Mutating a minibinder against a DUF1801 domain

The starting design is a helical minibinder of 70 residues that lays helices 1 and 4 across the strands and loops of its target, a DUF1801 domain-containing protein from a Chloroflexota bacterium. All structures here are computed, and so is every verdict on whether binding improves, weakens or holds.

Target: MKSNPEVEAWFAAKKLPNERLMRRVREILLAADPRISDYIKYGSLLLGYEGDLVSFVQVQKKNVNLMFNNGAKIPGRFPHLEGSGPNARFMRFDDLAGINAREGELTRIAKAWCDLKAG

Starting design: MSKEELKEIVNEITDGSLPDKDVEKIADALLDFNKSNGDPETDKKYFKFLKQFIDKDEALDILRVVKSMA

Structure prediction before any mutation:
Amino acid sequence: MKSNPEVEAWFAAKKLPNERLMRRVREILLAADPRISDYIKYGSLLLGYEGDLVSFVQVQKKNVNLMFNNGAKIPGRFPHLEGSGPNARFMRFDDLAGINAREGELTRIAKAWCDLKAG
Amino acid sequence: MSKEELKEIVNEITDGSLPDKDVEKIADALLDFNKSNGDPETDKKYFKFLKQFIDKDEALDILRVVKSMA
Repeated sequence: MKSNPEVEAWFAAKKLPNERLMRRVREILLAADPRISDYIKYGSLLLGYEGDLVSFVQVQKKNVNLMFNNGAKIPGRFPHLEGSGPNARFMRFDDLAGINAREGELTRIAKAWCDLKAG
Repeated sequence: MSKEELKEIVNEITDGSLPDKDVEKIADALLDFNKSNGDPETDKKYFKFLKQFIDKDEALDILRVVKSMA
């Protein structure tokens, strides 16, 4: 997985308590599909392809909190994407074990997003 | 965006800590913010408004999320 200087600078400046957990989620998503990239937008860490797939929110907390801006529109069944609205979905992780348990689902989400956007 | 979805976002980012009446007020303001082009003066205005209810980090999260969905 290639380093991204913009993202590395962001982590270095933020010095977040959950950085290790965030990096694991980022690693899974970047590995899920080569079309996925990471970037900083409006001061937040995001990943996407032809649009924003997911952003990290509540980054000052000890856990990891993900928001999928268009999560409801991603084709497929994702039982751990939470939310009831027409667009946004959420995932939360308390530790590495929780993240690793969802590696498959995160991978399927990322691939489905890329397929949708490549369409 | 609907007001209902904005209320869901507010509750998620604040961990459900706000009274319903405050969530209503914030969601109303975010509807107006969502229609804006997100210029710096508009961002500053809504940031100051949000800080009346929530801390700096929550306010920034909410504004960034809504801008991402615009």

On helix 1, the binder's E5 and E8 hydrogen-bond to the target's S84 to A88 loop, and E12 lies against the target's F90. Just past that helix, D15 forms salt bridges with the target's K61 and R92. On helix 4, the binder's V65 touches the target's M67, while R64 and K67 rest against the target's Y42. Each mutant is built on, and compared with, the baseline, meaning the best design so far.

What happens when the binder takes K67Q and S68I on helix 4? Predicted affinity rises, and both mutations enter the baseline. Q67 stays against the target's Y42, as the lysine did. Serine 68 only grazed the target, whereas isoleucine settles against its Y42 and L46. Covering these hydrophobic side chains is a plausible source of the gain, though neither mutation is tested alone.

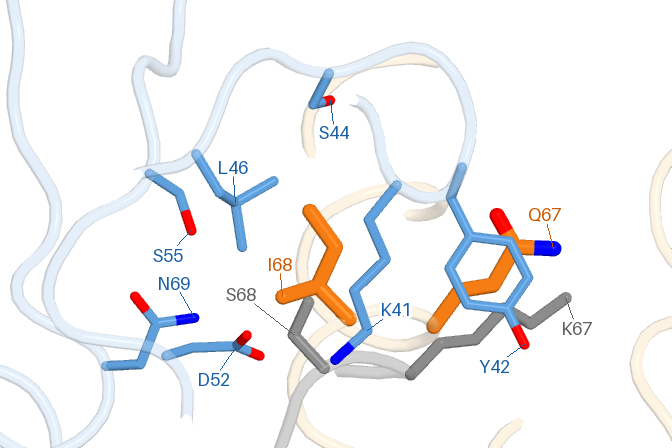
S68I and K67Q near the target's Y42 and L46, with old side chains gray, new ones orange and target residues blue. Dashes in these pictures mark polar contacts in a single prediction; the discussion ignores those that don't recur across predictions.

How does a mutant with E5K, E8N, D15A and R64L fare? It scores far below the baseline, with no reliable placement on the target. Leucine removes a positive charge that sat near the target's K14, but the mutant also gives up the acids that bound the target's loop and K61. Their loss may outweigh any relief.

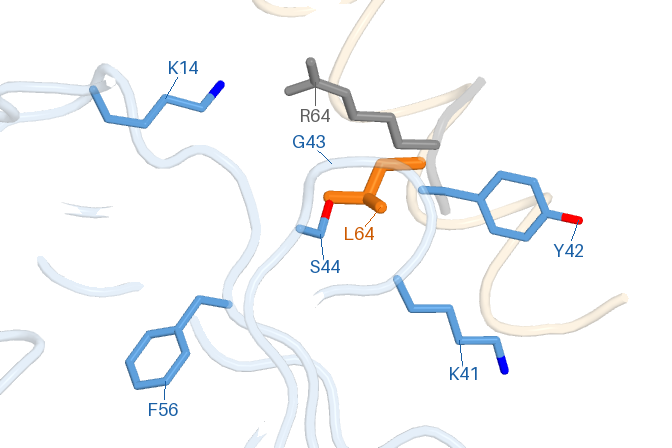
R64L near the target's K14 and Y42, with the mutant laid onto the earlier design's pose.

What about E12K, D57Q, D61E and R64Y? Predicted affinity falls steeply. New contacts do form: the binder's K12 pairs with the target's E82, Q57 hydrogen-bonds to its K14 and S44, and Y64 to its D52 and N69. However, the binder's I68 leaves the target's Y42 and L46, where the tyrosine now lies. The new arrangement may be a poor trade for the old one.

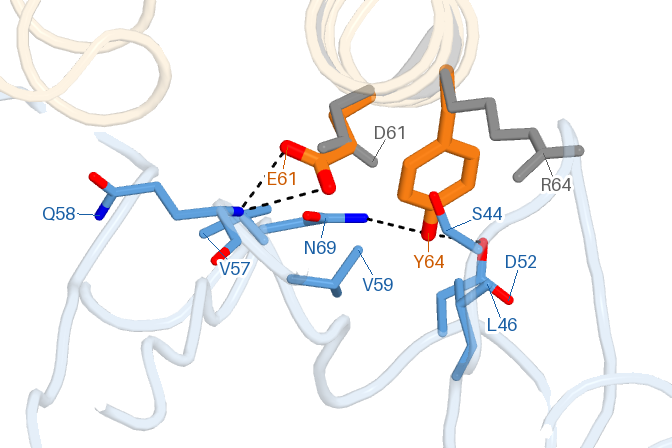
R64Y and D61E near the target's L46, D52, Q58 and N69, with the old binder laid onto the new pose.

Suppose the mutations are D15Q and D61H: which way does the prediction move? It drops sharply, and the binder's position becomes uncertain. In the baseline, D15 pairs with the target's K61 and D61 touches the target's Q58. Glutamine cannot form that salt bridge, and losing both acids probably suits this positively charged region badly.

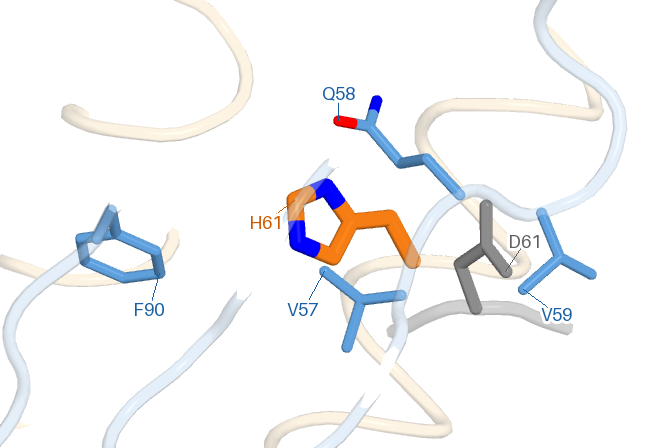
D61H beside the target's V57, Q58 and V59.

Where do E5K, E12F, R64S and I68K leave the design? They put it far below the baseline, without a dependable model of the complex. Lysines replace both the acid that hydrogen-bonded to the target's N87 and the isoleucine that covered its Y42 and L46. Either could be costly, and the result says little about F12 or S64 individually.

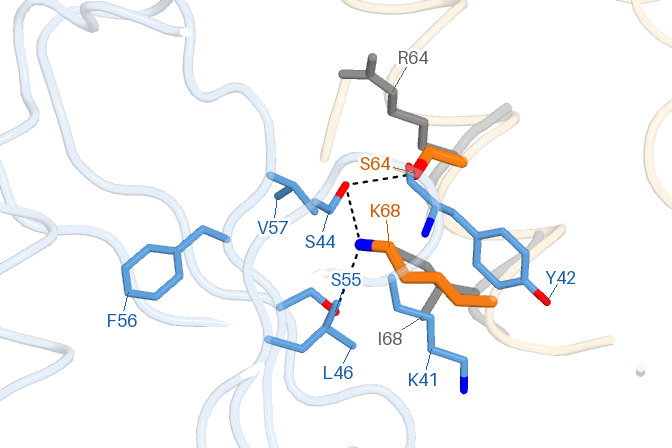
I68K and R64S near the target's Y42, S44 and L46.

What follows from E12I on helix 1 with I68F on helix 4? Predicted affinity falls a long way. I12 still touches the target's F90, and F68 adds the target's S44 and S55 to Y42 and L46. These contacts do not explain the drop, but they show that touching more residues need not mean a better fit.

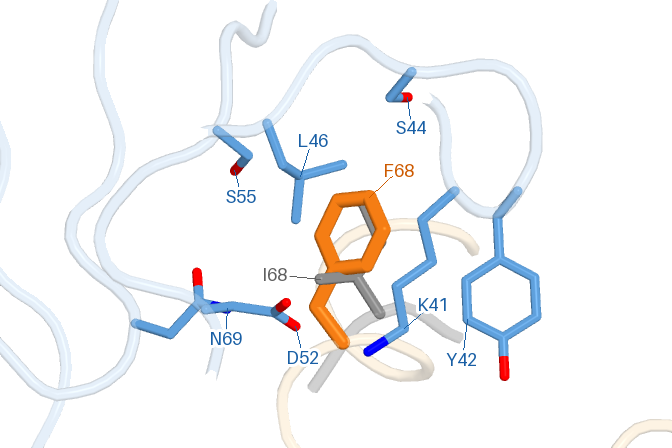
I68F among the target's Y42, S44, L46 and S55.

How do E5Q, D15E, D57N and Q67I compare with the baseline? The mutant scores below it. N57 and I67 keep their predecessors' contacts, and E15 reaches the target's Q58 and R92 as well as K61. Q5 retains a hydrogen bond to the target's N87 but lies less closely against it and carries no charge, which may contribute to the decline.

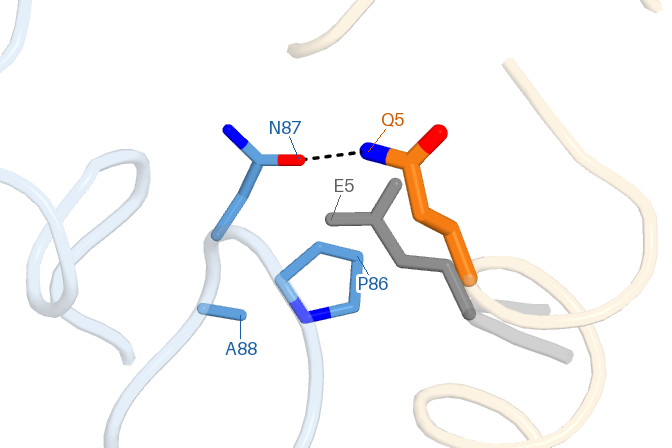
E5Q beside the target's P86, N87 and A88.

What is the effect of E5P, E8Y, E12S and D15L? Predicted affinity plunges, and no trustworthy binding arrangement emerges. The mutations strip the acids from the face of helix 1 and the loop after it, including those bonded to the target's S84, G85, N87 and K61. Proline, which lacks a backbone NH, may also disturb the helix.

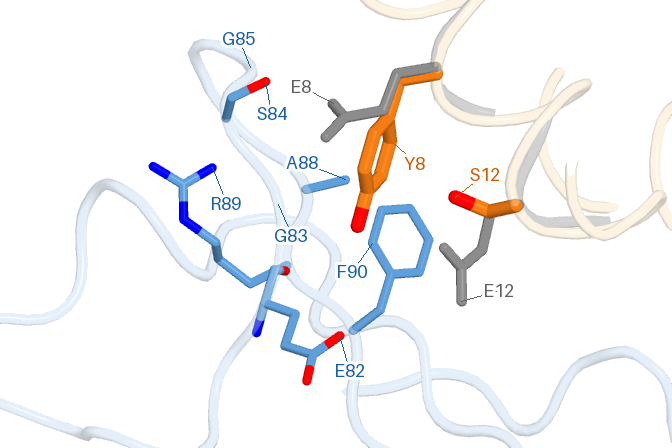
E8Y and E12S near the target's G83, S84, G85 and F90, with the mutant laid onto the earlier design's pose.

And if the binder carries E5R, I9M, E12K and V65I? It scores far below the baseline and cannot be placed with confidence. Charges are reversed at position 5, beside the target's N87, and at position 12, beside its F90 and near its R92. That seems a likelier cause than the hydrophobic swaps, although the effects cannot be separated.

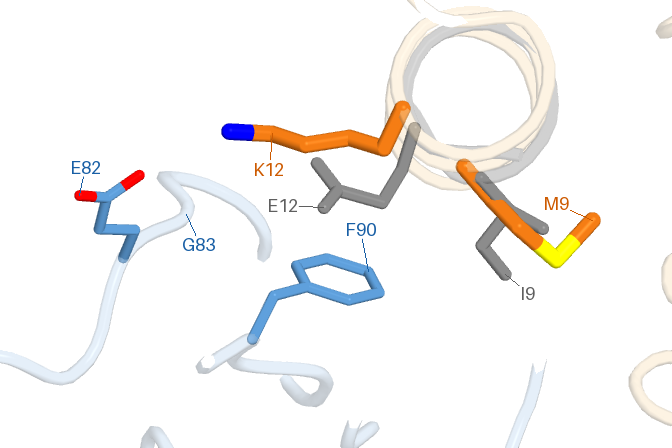
E12K and I9M near the target's E82, G83 and F90, with the mutant laid onto the earlier design's pose.

What comes of D15E, R64Q, Q67V and I68K? The result is a large fall in predicted affinity. E15 pairs with the target's K61 and R92, Q64 hydrogen-bonds to its S44, and V67 stays on its Y42. However, K68 keeps only the target's L46, and the binder's M69 slips off the target's M67. The added polar contacts apparently cannot replace this hydrophobic cover.

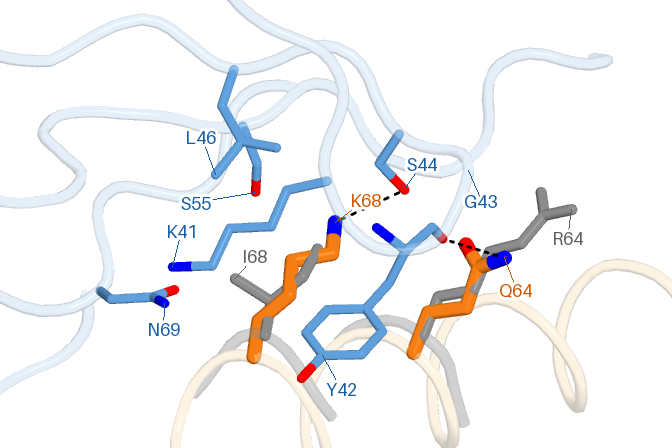
I68K and R64Q near the target's Y42, S44 and L46.

Which way do E5L, E12Y, D15E and V65I take the design? Predicted affinity falls. Y12 adds contacts with the target's R92, I65 reaches its V57, and E15 keeps the salt bridge to its K61. Meanwhile, leucine 5 cannot hydrogen-bond to the target's N87, and the binder's E8 trades its bonds to the S84 and G85 backbone for one to A88. A looser hold on that target loop may be the cost.

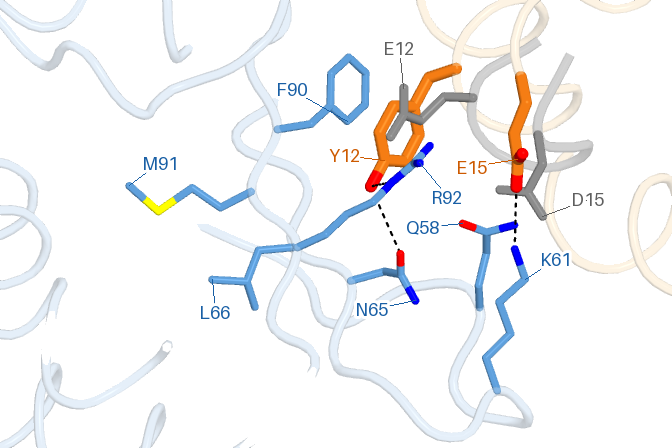
E12Y and D15E near the target's K61, F90 and R92.

How does the pair D15R and M69H perform? It scores far below the baseline. Position 15 loses its salt bridge to the target's K61 and puts a positive charge beside the target's R92, where repulsion is expected. The binder's H69 still touches the target's N69 but loses the methionine's contact with M67, so both mutations may do harm.

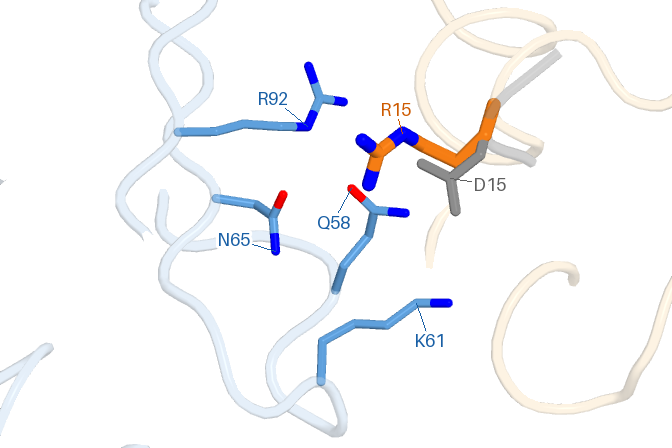
D15R near the target's K61 and R92.

What do E4K, E5D, E12F and V65A do together? Predicted affinity rises, and all four are carried forward. Where E12 touched the target's F90, phenylalanine also lies against its V57, N65 and R92, a broad surface suited to a flat ring. D5 hydrogen-bonds to the backbone of the target's N87 and A88, and K4 newly reaches its S84 and G85. The small A65 keeps contact with the target's M67, which the binder's I9 now touches too. F12 also appeared in a mutant that scored far lower, so the credit belongs to the combination.

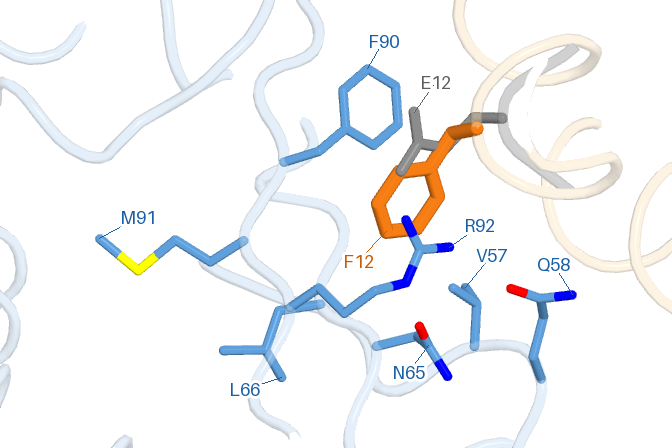
E12F among the target's V57, N65, F90 and R92.

Against this baseline, where does a mutant with D5E, E8D, I13V and R64K land? It scores below it. E5 and V13 largely preserve the old contacts. D8 keeps its bonds to the target's S84 and G85 backbone but leaves G83 and F90. K64 loses the arginine's hold on the target's Y42 and sits near its K14, another positive charge. Even conservative swaps seem able to add up to a loss.

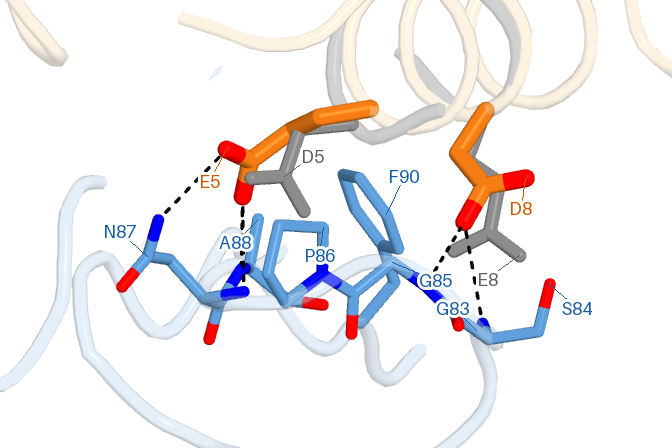
D5E and E8D along the target's G83 to A88 loop and F90.

What happens with S2P, E8D, S36G and N37I? The mutant scores above the baseline and replaces it. P2 touches the target's P86, as serine did, and may stiffen the start of the chain. This time D8 keeps the target's G83 and F90 along with the loop hydrogen bonds. The binder's D5 gains the target's G85, while F12 exchanges the target's V57 for M91. Positions 36 and 37 make no lasting target contact, and the cause of the gain remains unresolved.

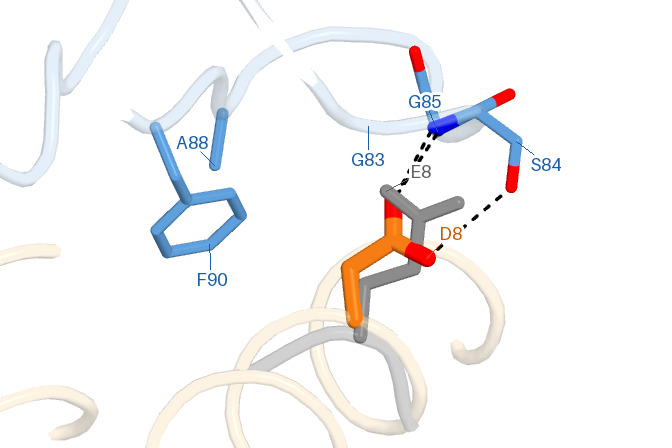
E8D beside the target's G83, S84, G85 and F90.

What if P2S and D5E restore the starting residues at those positions? Predicted affinity falls. S2 only brushes the target's P86, and E5 keeps its hydrogen bonds but leaves the target's G85. The binder's D8 also loses the target's F90 and a bond to S84. Proline and the shorter acid, taken together, appear to seat helix 1 more snugly.

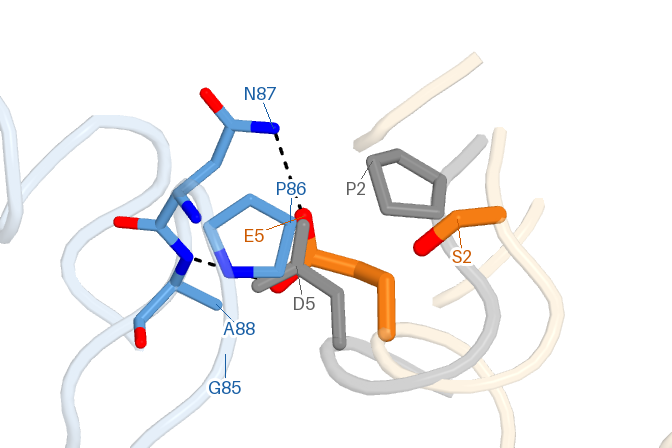
D5E and P2S beside the target's G85, P86 and N87.

How does the design respond to D5S and F12Y? Its predicted affinity drops steeply. S5 still hydrogen-bonds to the target's N87 but loses the backbone bonds to N87 and A88, and the binder's D8 loses its bonds to the target's S84. Y12 gains a hydrogen bond to the target's N65 while giving up M91 and the backbone bond to R92. The weakened loop network is a likely contributor.

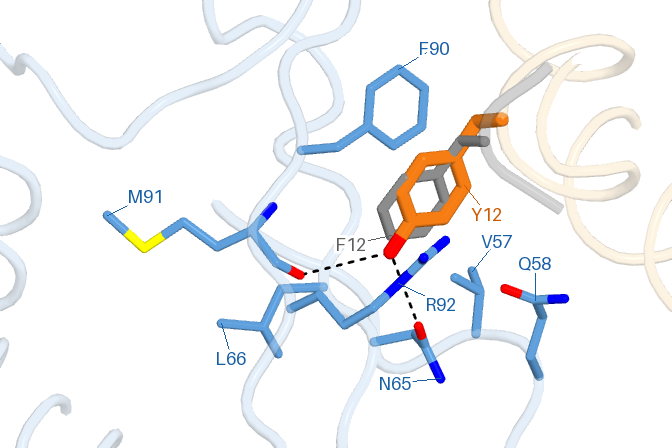
F12Y among the target's N65, F90, M91 and R92.

What is the outcome of I13Y, R64E, A65I and I68Q? The mutant scores far below the baseline. Y13 and I65 keep the old contacts, but E64 scarcely reaches the target's Y42, and the binder's Q67 leaves it. Q68 stays on Y42 and hydrogen-bonds to the target's S44, at the expense of its K41, S55 and M67. Polar replacements probably fit less well where isoleucine covered a hydrophobic patch.

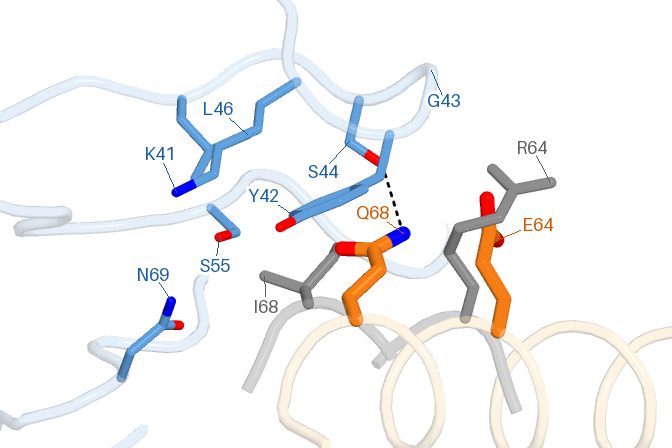
I68Q and R64E near the target's K41, Y42, S44 and S55.

Where does the prediction go with P2G, F12N, I13E and A65L? It falls far below the baseline. G2 hardly meets the target's P86, and L65 shifts from the target's M67 to V57. N12 and E13 make hydrogen bonds, but N12 loses the ring's contact with the target's N65 and M91, and E13 no longer nestles against its Q58. The reduced close packing plausibly accounts for the drop.

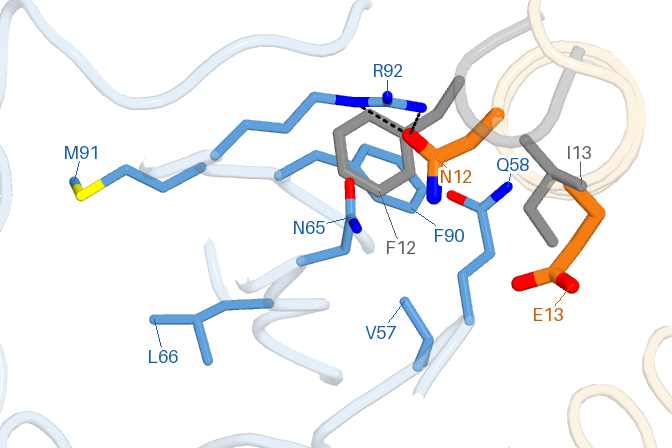
F12N and I13E near the target's Q58, N65, F90 and R92.

The best design overall carries S2P, E4K, E5D, E8D, E12F, S36G, N37I, V65A, K67Q and S68I. It scores far above the starting design, and its interface is predicted with confidence.

Final design: MPKKDLKDIVNFITDGSLPDKDVEKIADALLDFNKGIGDPETDKKYFKFLKQFIDKDEALDILRAVQIMA

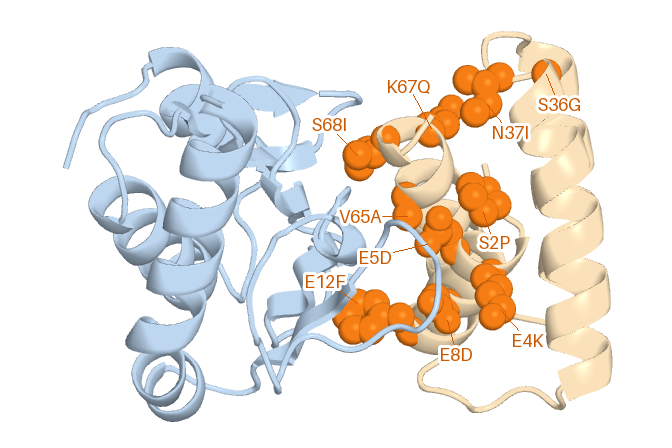
The whole final complex, with the target pale blue, the binder pale orange and side chains that differ from the start as orange spheres.

Because mutations always came in groups, the preferences at individual positions are inferences. On helix 1, the predictions favor short acids at binder positions 5 and 8, hydrogen-bonded to the target's S84 to A88 loop, with P2 and K4 alongside. They favor phenylalanine at 12 against the target's N65, F90, M91 and R92, flanked by isoleucines at 9 and 13, and then aspartate at 15 near the target's K61 and R92.

On helix 4, they favor isoleucine at 68 over the target's Y42 and M67, with R64 and Q67 also against Y42. A small residue at 65 and methionine at 69 complete the cover of the target's M67, while D61 rests against its Q58.

The predictions weigh against removing or reversing the charge at binder positions 5 and 15, placing polar residues or phenylalanine at 68, and enlarging 65. Above all, they disfavor gaining extra contacts at the expense of the loop hydrogen bonds or the close packing around the target's F90, Y42 and M67.